# Mutating a minibinder against a Snodgrassella DUF2158 protein

The target is a DUF2158 domain-containing protein from Snodgrassella.

Target sequence: MNYPNGDEIRAGDILGLEGGMTGLVLCSFDSKDYLPEFDYEFWIDTCKTGIMVDTDVAGLIHYSEPNSNFKLLKRKSKNSLNTSVF

Starting binder: SKEPQNVIFLVDKDESKEELRKKFRKELEAAIKSFFSPKEQEEELKKLDDIIEKGIKVIKEGAPPTEPVRLPIKDKLILVIQKPREKDEEEENQ

Structure prediction before any mutation:
Amino acid sequence: MNYPNGDEIRAGDILGLEGGMTGLVLCSFDSKDYLPEFDYEFWIDTCKTGIMVDTDVAGLIHYSEPNSNFKLLKRKSKNSLNTSVF
Amino acid sequence: SKEPQNVIFLVDKDESKEELRKKFRKELEAAIKSFFSPKEQEEELKKLDDIIEKGIKVIKEGAPPTEPVRLPIKDKLILVIQKPREKDEEEENQ
Repeated sequence: MNYPNGDEIRAGDILGLEGGMTGLVLCSFDSKDYLPEFDYEFWIDTCKTGIMVDTDVAGLIHYSEPNSNFKLLKRKSKNSLNTSVF
Repeated sequence: SKEPQNVIFLVDKDESKEELRKKFRKELEAAIKSFFSPKEQEEELKKLDDIIEKGIKVIKEGAPPTEPVRLPIKDKLILVIQKPREKDEEEENQ
């Protein structure tokens, strides 16, 4: 799954979303790219493809299709993130 | 492909109905504003109390689900009520 400019969305990215909402990419199911504490094996059967995002106001959202409003705000190293178990 | 987006709500059985209403409302309003046009937002926000009460009933009055419970919101969103992984089920096996 990619940003509108074609760059790949990665786990650890901070997304801008519509309405000023932001979110942390926990997982890209398409590339098997996820944060260390993300329970990939639990979520892969429910989500299958796309990305899981921990948003600031809407909780967890699974995006199965690209969204034209996706904007990379910041790219964090997976080693520097302190995530809850998901 | 036009798959609905999934708003994931992990169940916390210890939350009160009022805490759940507040959490559902906050999260679903944000999701509706993200995925629907302004006209559709107005329509879906009017229905929001009914959707919230259905979600609370699933959590408080339903049998524990073996699978996620899915409540569609038009053709763009699905509210997914997900039970957390129960790795410590041996303690409940009496």

All structures and binding effects here are computed rather than measured, so they may be mistaken.

## Step 1: S34R

Binder S34, in the first helix, grazes target E18, M21 and Y63. It seems from the prediction that the S34R variant binds less strongly than the starting design, which remains the template (the best design so far). The model cannot place this variant reliably, but perhaps a long, charged side chain is awkward beside target M21.

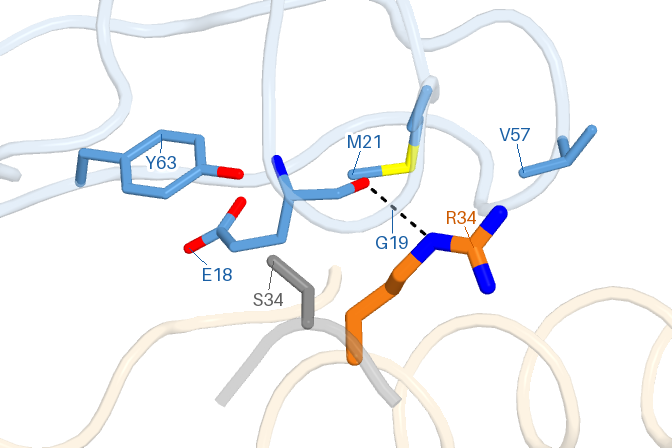
S34R near target E18, M21 and Y63, with the old side chain gray, the new one orange and target residues blue. Dashes in these pictures mark polar contacts in a single prediction; the text goes by what most predictions agree on, which may be fewer bonds.

## Step 2: S34T and Q82E

Binder S34 changes along with Q82, which rests against target F42 and W43 from the third strand. Following S34T and Q82E, the binder is expected to bind far less tightly, and the template stays. No dependable complex emerges. A negative charge beside aromatic rings could be costly, as could a branched threonine in a helix, but this step cannot separate them.

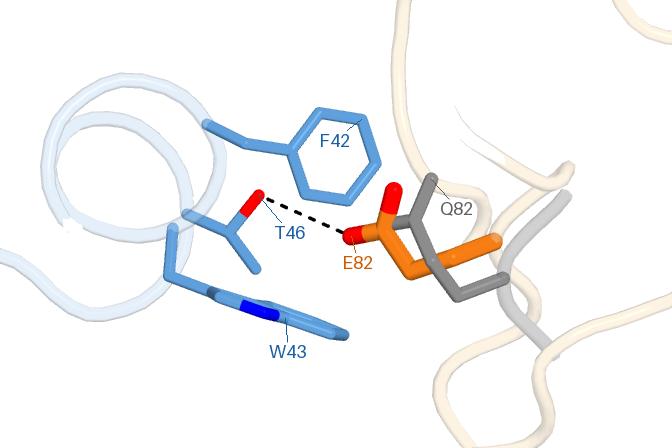
Q82E beside target F42, W43 and T46.

## Step 3: A31F and S34L

Binder A31 brushes target A58, one helical turn from the binder's lightly engaged S34. According to the structural model, A31F with S34L decreases binding, so neither is kept. The bound arrangement is uncertain, though the added bulk may crowd this face of the helix.

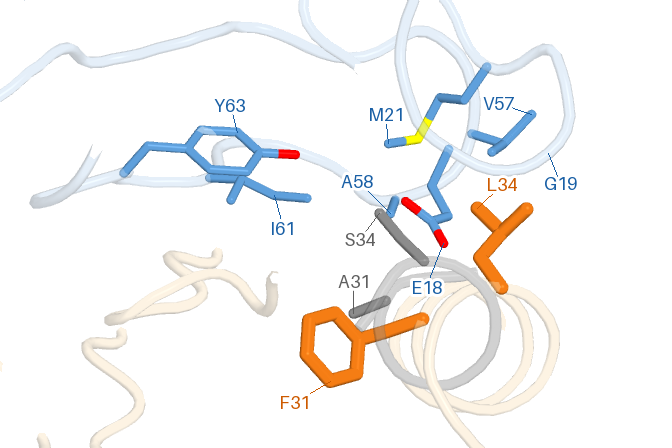
A31F and S34L among target E18, M21, A58, I61 and Y63.

## Step 4: P4K and P84K

Both binder prolines lie in loops, P4 just reaching target S64 and P84 just reaching target F42. The predicted call for P4K with P84K is greatly enhanced binding, and the pair enters the template.

The lysines make the same faint contacts, while binder L10 gains contact with target F42, and binder F35 with target M21. Removing proline's backbone restraint may let the interface settle, although neither mutation can be credited alone.

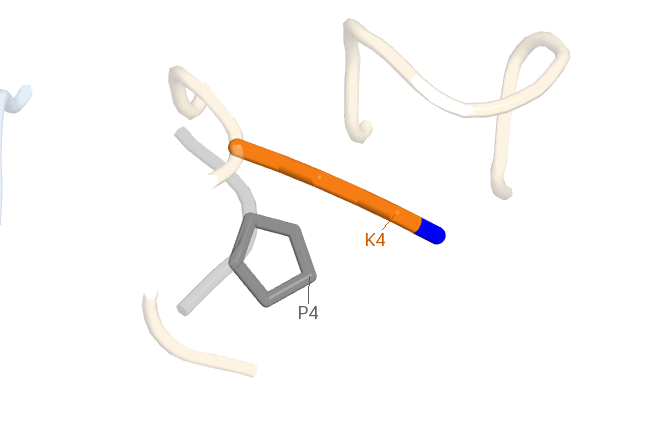
P4K, with no target residue near enough to draw.

## Step 5: R85I

Binder loop residue R85 leans on target F42. With R85I, the binder's modelled hold loosens, so arginine stays. Isoleucine still meets that ring, but it cannot form the salt bridge to target D39 seen in the starting design, which may matter.

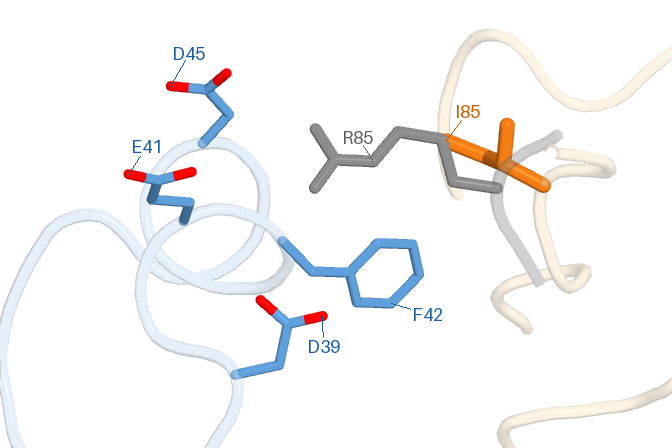
R85I near target D39, E41, F42 and D45.

## Step 6: F35Y

Binder F35, in the first helix, nestles against target E18, M21 and I61. With F35Y applied, predicted binding is sharply reduced, and phenylalanine is retained. The variant has no trustworthy placement. Tyrosine adds only a hydroxyl, so this spot plausibly lacks the room or a hydrogen-bond partner for it.

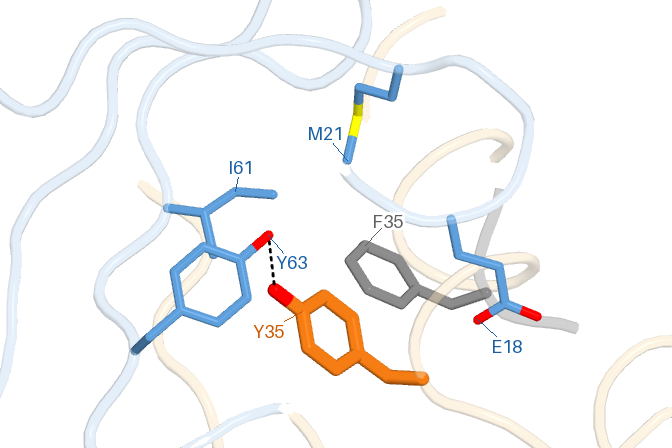
F35Y among target E18, M21, I61 and Y63.

## Step 7: E3M and Q82H

Binder loop residue E3 skims target E65, while binder Q82 lies against target F42 and W43 and hydrogen-bonds to T46. In the model, the E3M and Q82H variant seems to bind much less strongly than the template, and it is dropped.

Methionine sits against target E65, and histidine keeps the aromatic contacts but loses the hydrogen bond. Binder S34 and P68 also lose their packing with target M21 and T46, respectively. Weaker anchoring at T46 is a possible cause, though the methionine could contribute.

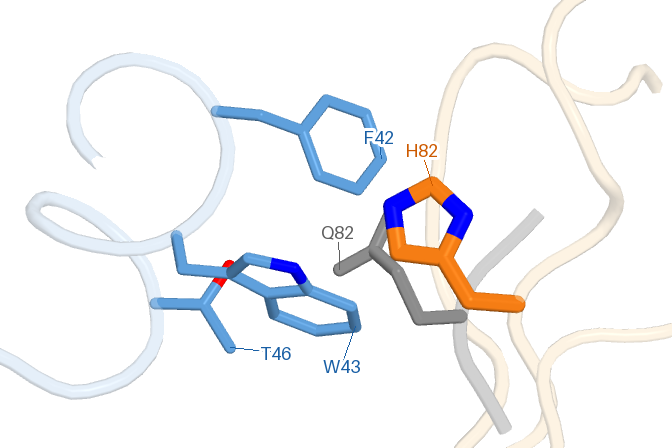
Q82H next to target F42, W43 and T46.

## Step 8: E27D

Binder E27, in the first helix, lies across target A58 and G59. Following E27D, the binder is predicted to bind more tightly, and this becomes the template. Aspartate keeps only the A58 contact. The contacts do not explain the gain, but a shorter acid may fit more comfortably against this target loop.

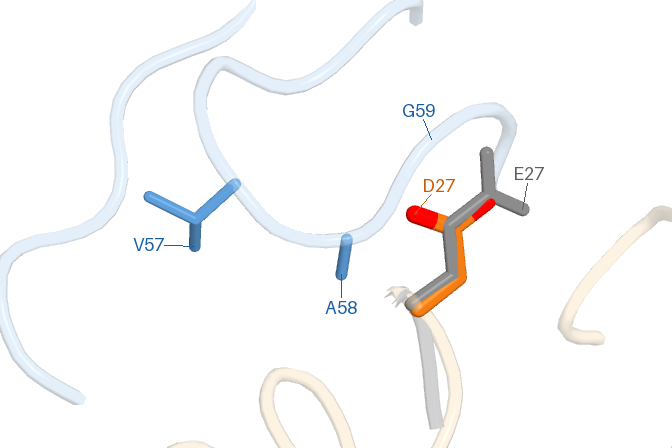
E27D beside target V57, A58 and G59.

## Step 9: T66G

Binder T66 sits in a loop and has no persistent contact with the target. According to the model, T66G decreases binding, so it is left behind. Glycine makes no lasting contact either, although binder V7 now meets target I61. The cost may come from a floppier loop.

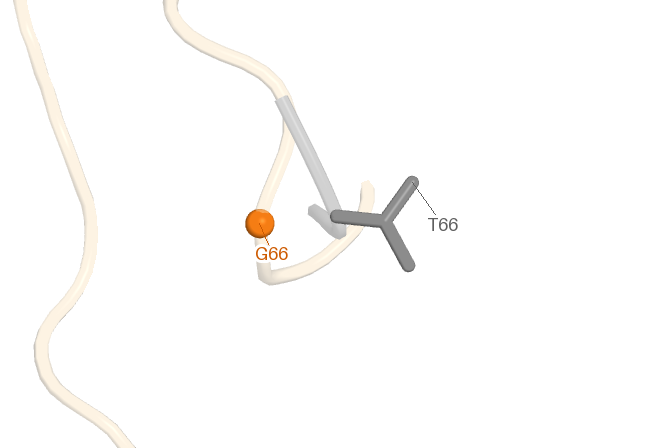
T66G, with no target residue within drawing range.

## Step 10: L10A

Binder L10, on the first strand, presses against target F42 and W43. For L10A, the predicted call is enhanced binding, and the mutation joins the template.

Alanine still touches both rings, and binder E3 gains a hydrogen bond to the backbone of target S68. Binder F35 loses target Y63, and binder R85 loses target F42 and a salt bridge to D39. A smaller side chain may let the strand seat better, outweighing those losses.

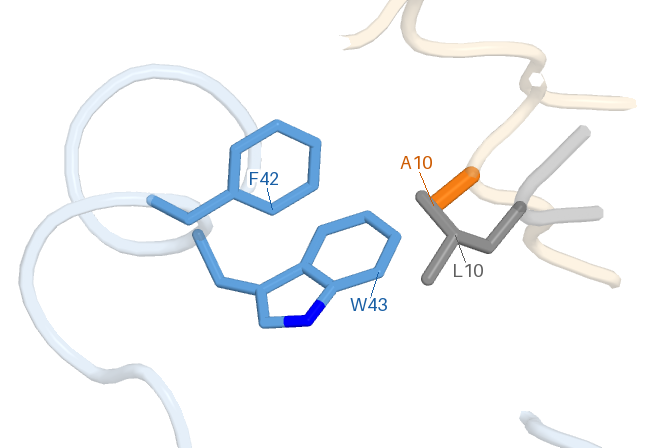
L10A against target F42 and W43.

## Step 11: R70K

Binder R70, on the second strand, hydrogen-bonds to the backbone of target T46. With R70K, the computed hold is essentially unchanged, and the template keeps arginine. Lysine finds no stable partner on the target, suggesting the bond is dispensable, at least while the positive charge remains.

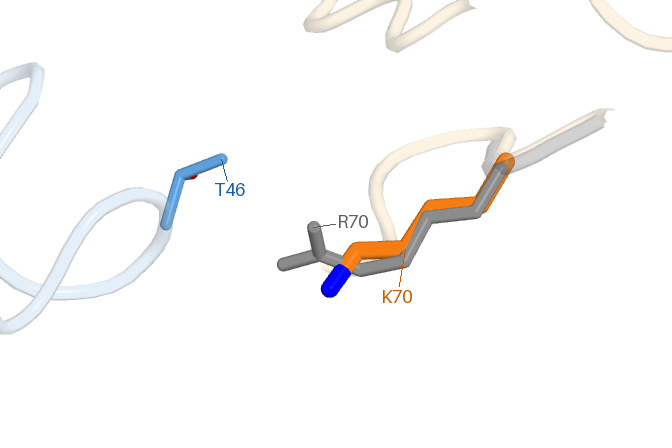
R70K near target T46.

## Step 12: A10W

Binder A10 tucks against target F42 and W43. With A10W applied, binding is expected to be greatly reduced, so alanine stays.

Tryptophan leaves target F42 and contacts W43, L60, V85 and F86. Binder R85 regains target D39 and F42, but binder E3 trades its packing with target N67 and its bond to S68 for contact with E65. The large ring probably shifts the strand, consistent with alanine also outperforming leucine.

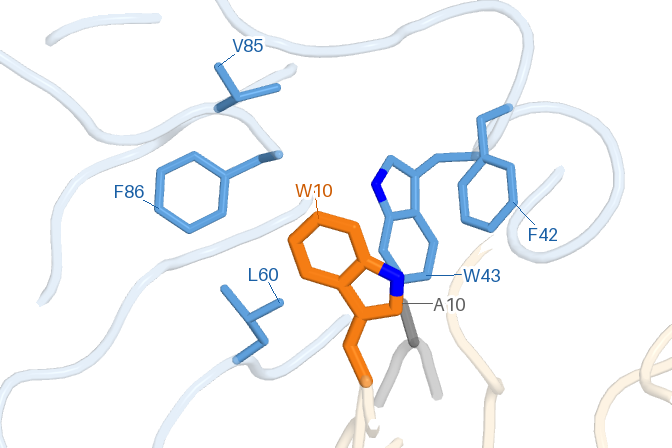
A10W among target F42, W43, L60, V85 and F86.

## Step 13: S34G and R70N

Binder S34 now rests on target M21, and binder R70 bonds to the backbone of target T46. It seems from the prediction that the S34G and R70N variant binds far less strongly, and the template stands.

Glycine only grazes target E18, G19 and M21, and asparagine makes no sustained contact. Since R70K loses the same bond harmlessly, glycine's poorer packing and low helix propensity are suspects. However, R70N also removes a charge, so the cause remains open.

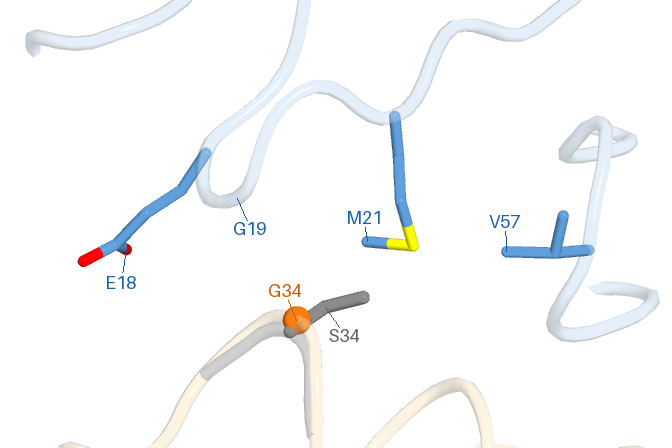
S34G near target E18, G19, M21 and V57.

## Step 14: E3W and Q82Y

Binder E3 hydrogen-bonds to target N67 and the S68 backbone, while binder Q82 engages target F42, W43 and T46. Following E3W and Q82Y, the binder is predicted to bind much less tightly, and both are discarded. With no reliable complex to inspect, crowding by either ring is only a guess.

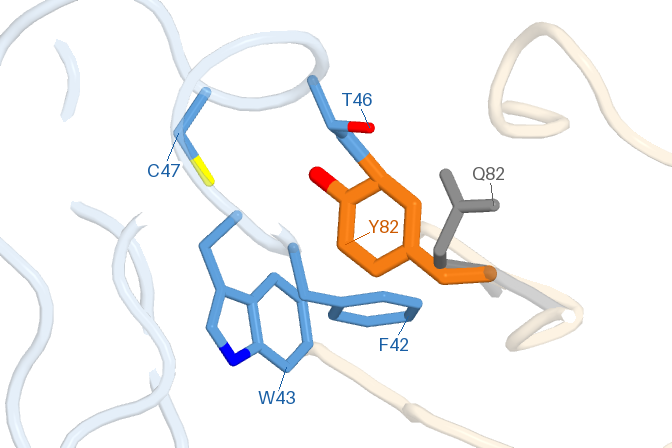
Q82Y beside target F42, W43, T46 and C47.

## Step 15: S34H

Binder S34 contacts target M21. According to the structural model, S34H leaves binding about the same, so serine stays. Histidine touches both target G19 and M21, which suggests that size alone does not explain the earlier result with arginine.

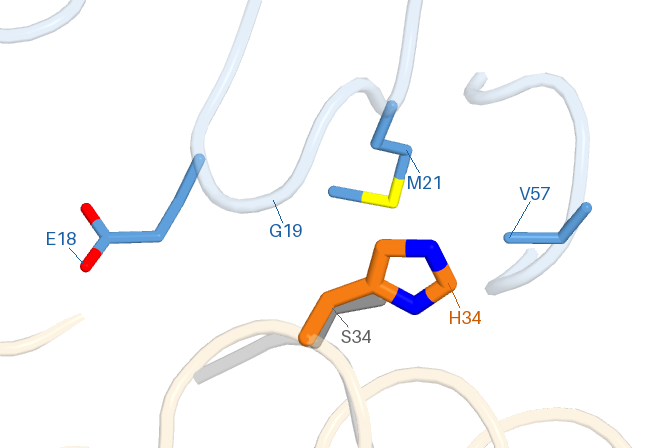
S34H next to target E18, G19, M21 and V57.

## Step 16: E3H

Binder E3 lies against target N67, hydrogen-bonding to it and to the S68 backbone. The predicted call for E3H is no real change in binding, and glutamate is retained. Histidine stays against target N67 and bonds to S68, so polar contact may matter more here than negative charge.

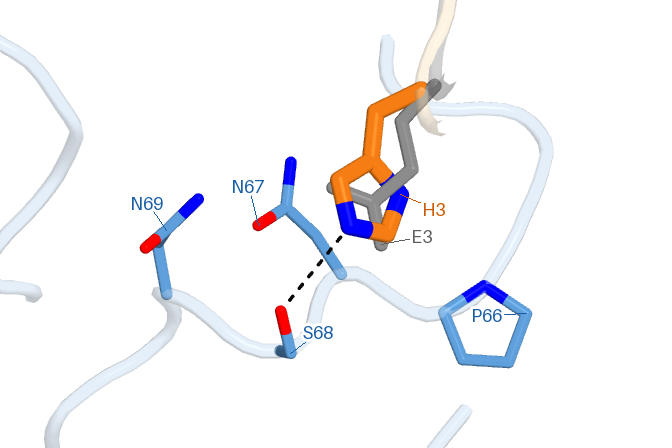
E3H beside target P66, N67, S68 and N69.

## Step 17: A31K

Binder A31 makes only glancing contact with target A58. With A31K, the modelled hold loosens greatly, and the template is unchanged. The binder's position is unresolved, but alanine may occupy a gap too narrow for a long, charged side chain. That would also fit the loss with the pair containing A31F.

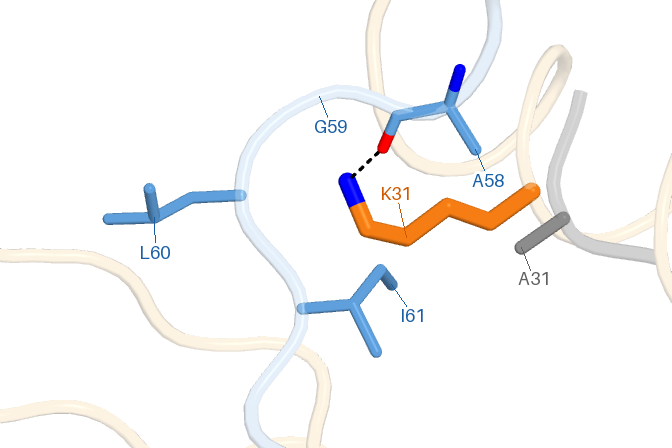
A31K near target A58, G59, L60 and I61.

## Step 18: Q82E

Binder Q82 sits against target F42 and W43 and hydrogen-bonds to T46. With Q82E applied alone, predicted binding is greatly reduced, so glutamine stays. No convincing complex is found. Glutamate is similar in shape but is charged and cannot donate a hydrogen bond, which points to a need for the neutral amide. This mutation could also account for the loss in step 2.

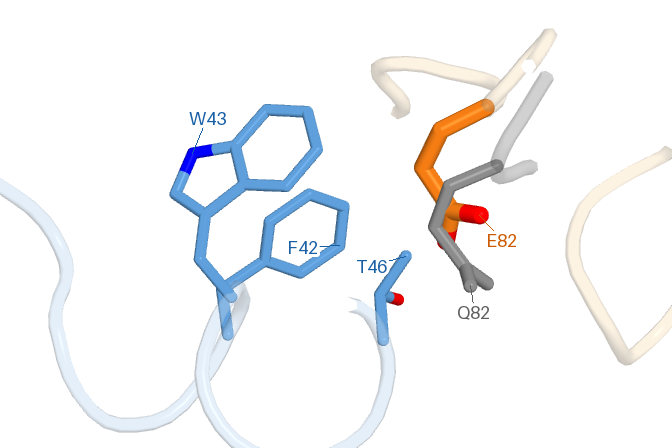
Q82E with target F42, W43 and T46.

## What the predictions favor

The best design is the template from step 10, carrying P4K, L10A, E27D and P84K. Its predicted binding is far better than that of the starting design, and its interface is modelled with confidence.

Final binder: SKEKQNVIFAVDKDESKEELRKKFRKDLEAAIKSFFSPKEQEEELKKLDDIIEKGIKVIKEGAPPTEPVRLPIKDKLILVIQKKREKDEEEENQ

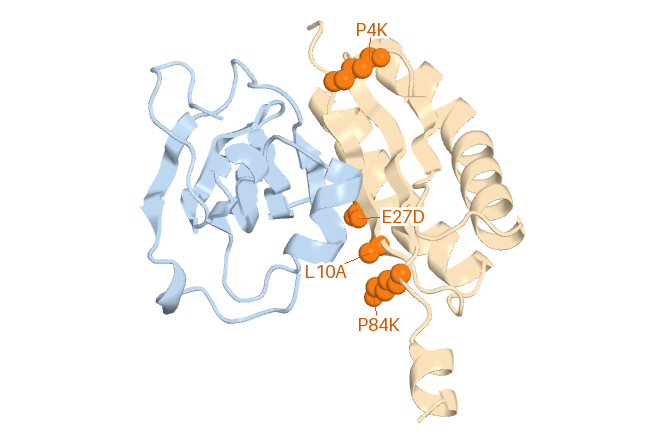
The final complex, with the target pale blue, the binder pale orange and the side chains changed by P4K, L10A, E27D and P84K as orange spheres.

The predictions favor a binder whose first strand pairs with the target's, through backbone hydrogen bonds from binder N6 to target H62 and from binder I8 to target L60. The hydrophobic I8 side chain also meets target W43 and M52, and binder Q5 lies against target I61 and Y63. None of these binder positions is varied here.

Around target F42, W43 and T46, the favored binder has a small alanine at 10 and a neutral glutamine at 82. Its helix does best with aspartate at 27 and alanine at 31 near target A58, serine or histidine at 34 against target M21, and phenylalanine at 35 against target M21 and I61. In the binder's loops, lysines at 4 and 84 are together preferred to prolines, and position 3 accepts glutamate or histidine. Strand position 70 takes arginine or lysine.

The predictions argue most strongly against tryptophan at binder position 10, lysine at 31, tyrosine at 35 and glutamate at 82. They also disfavor S34R, T66G and, on the template where it is tried, R85I. Overall, they reward a close fit more than added bulk.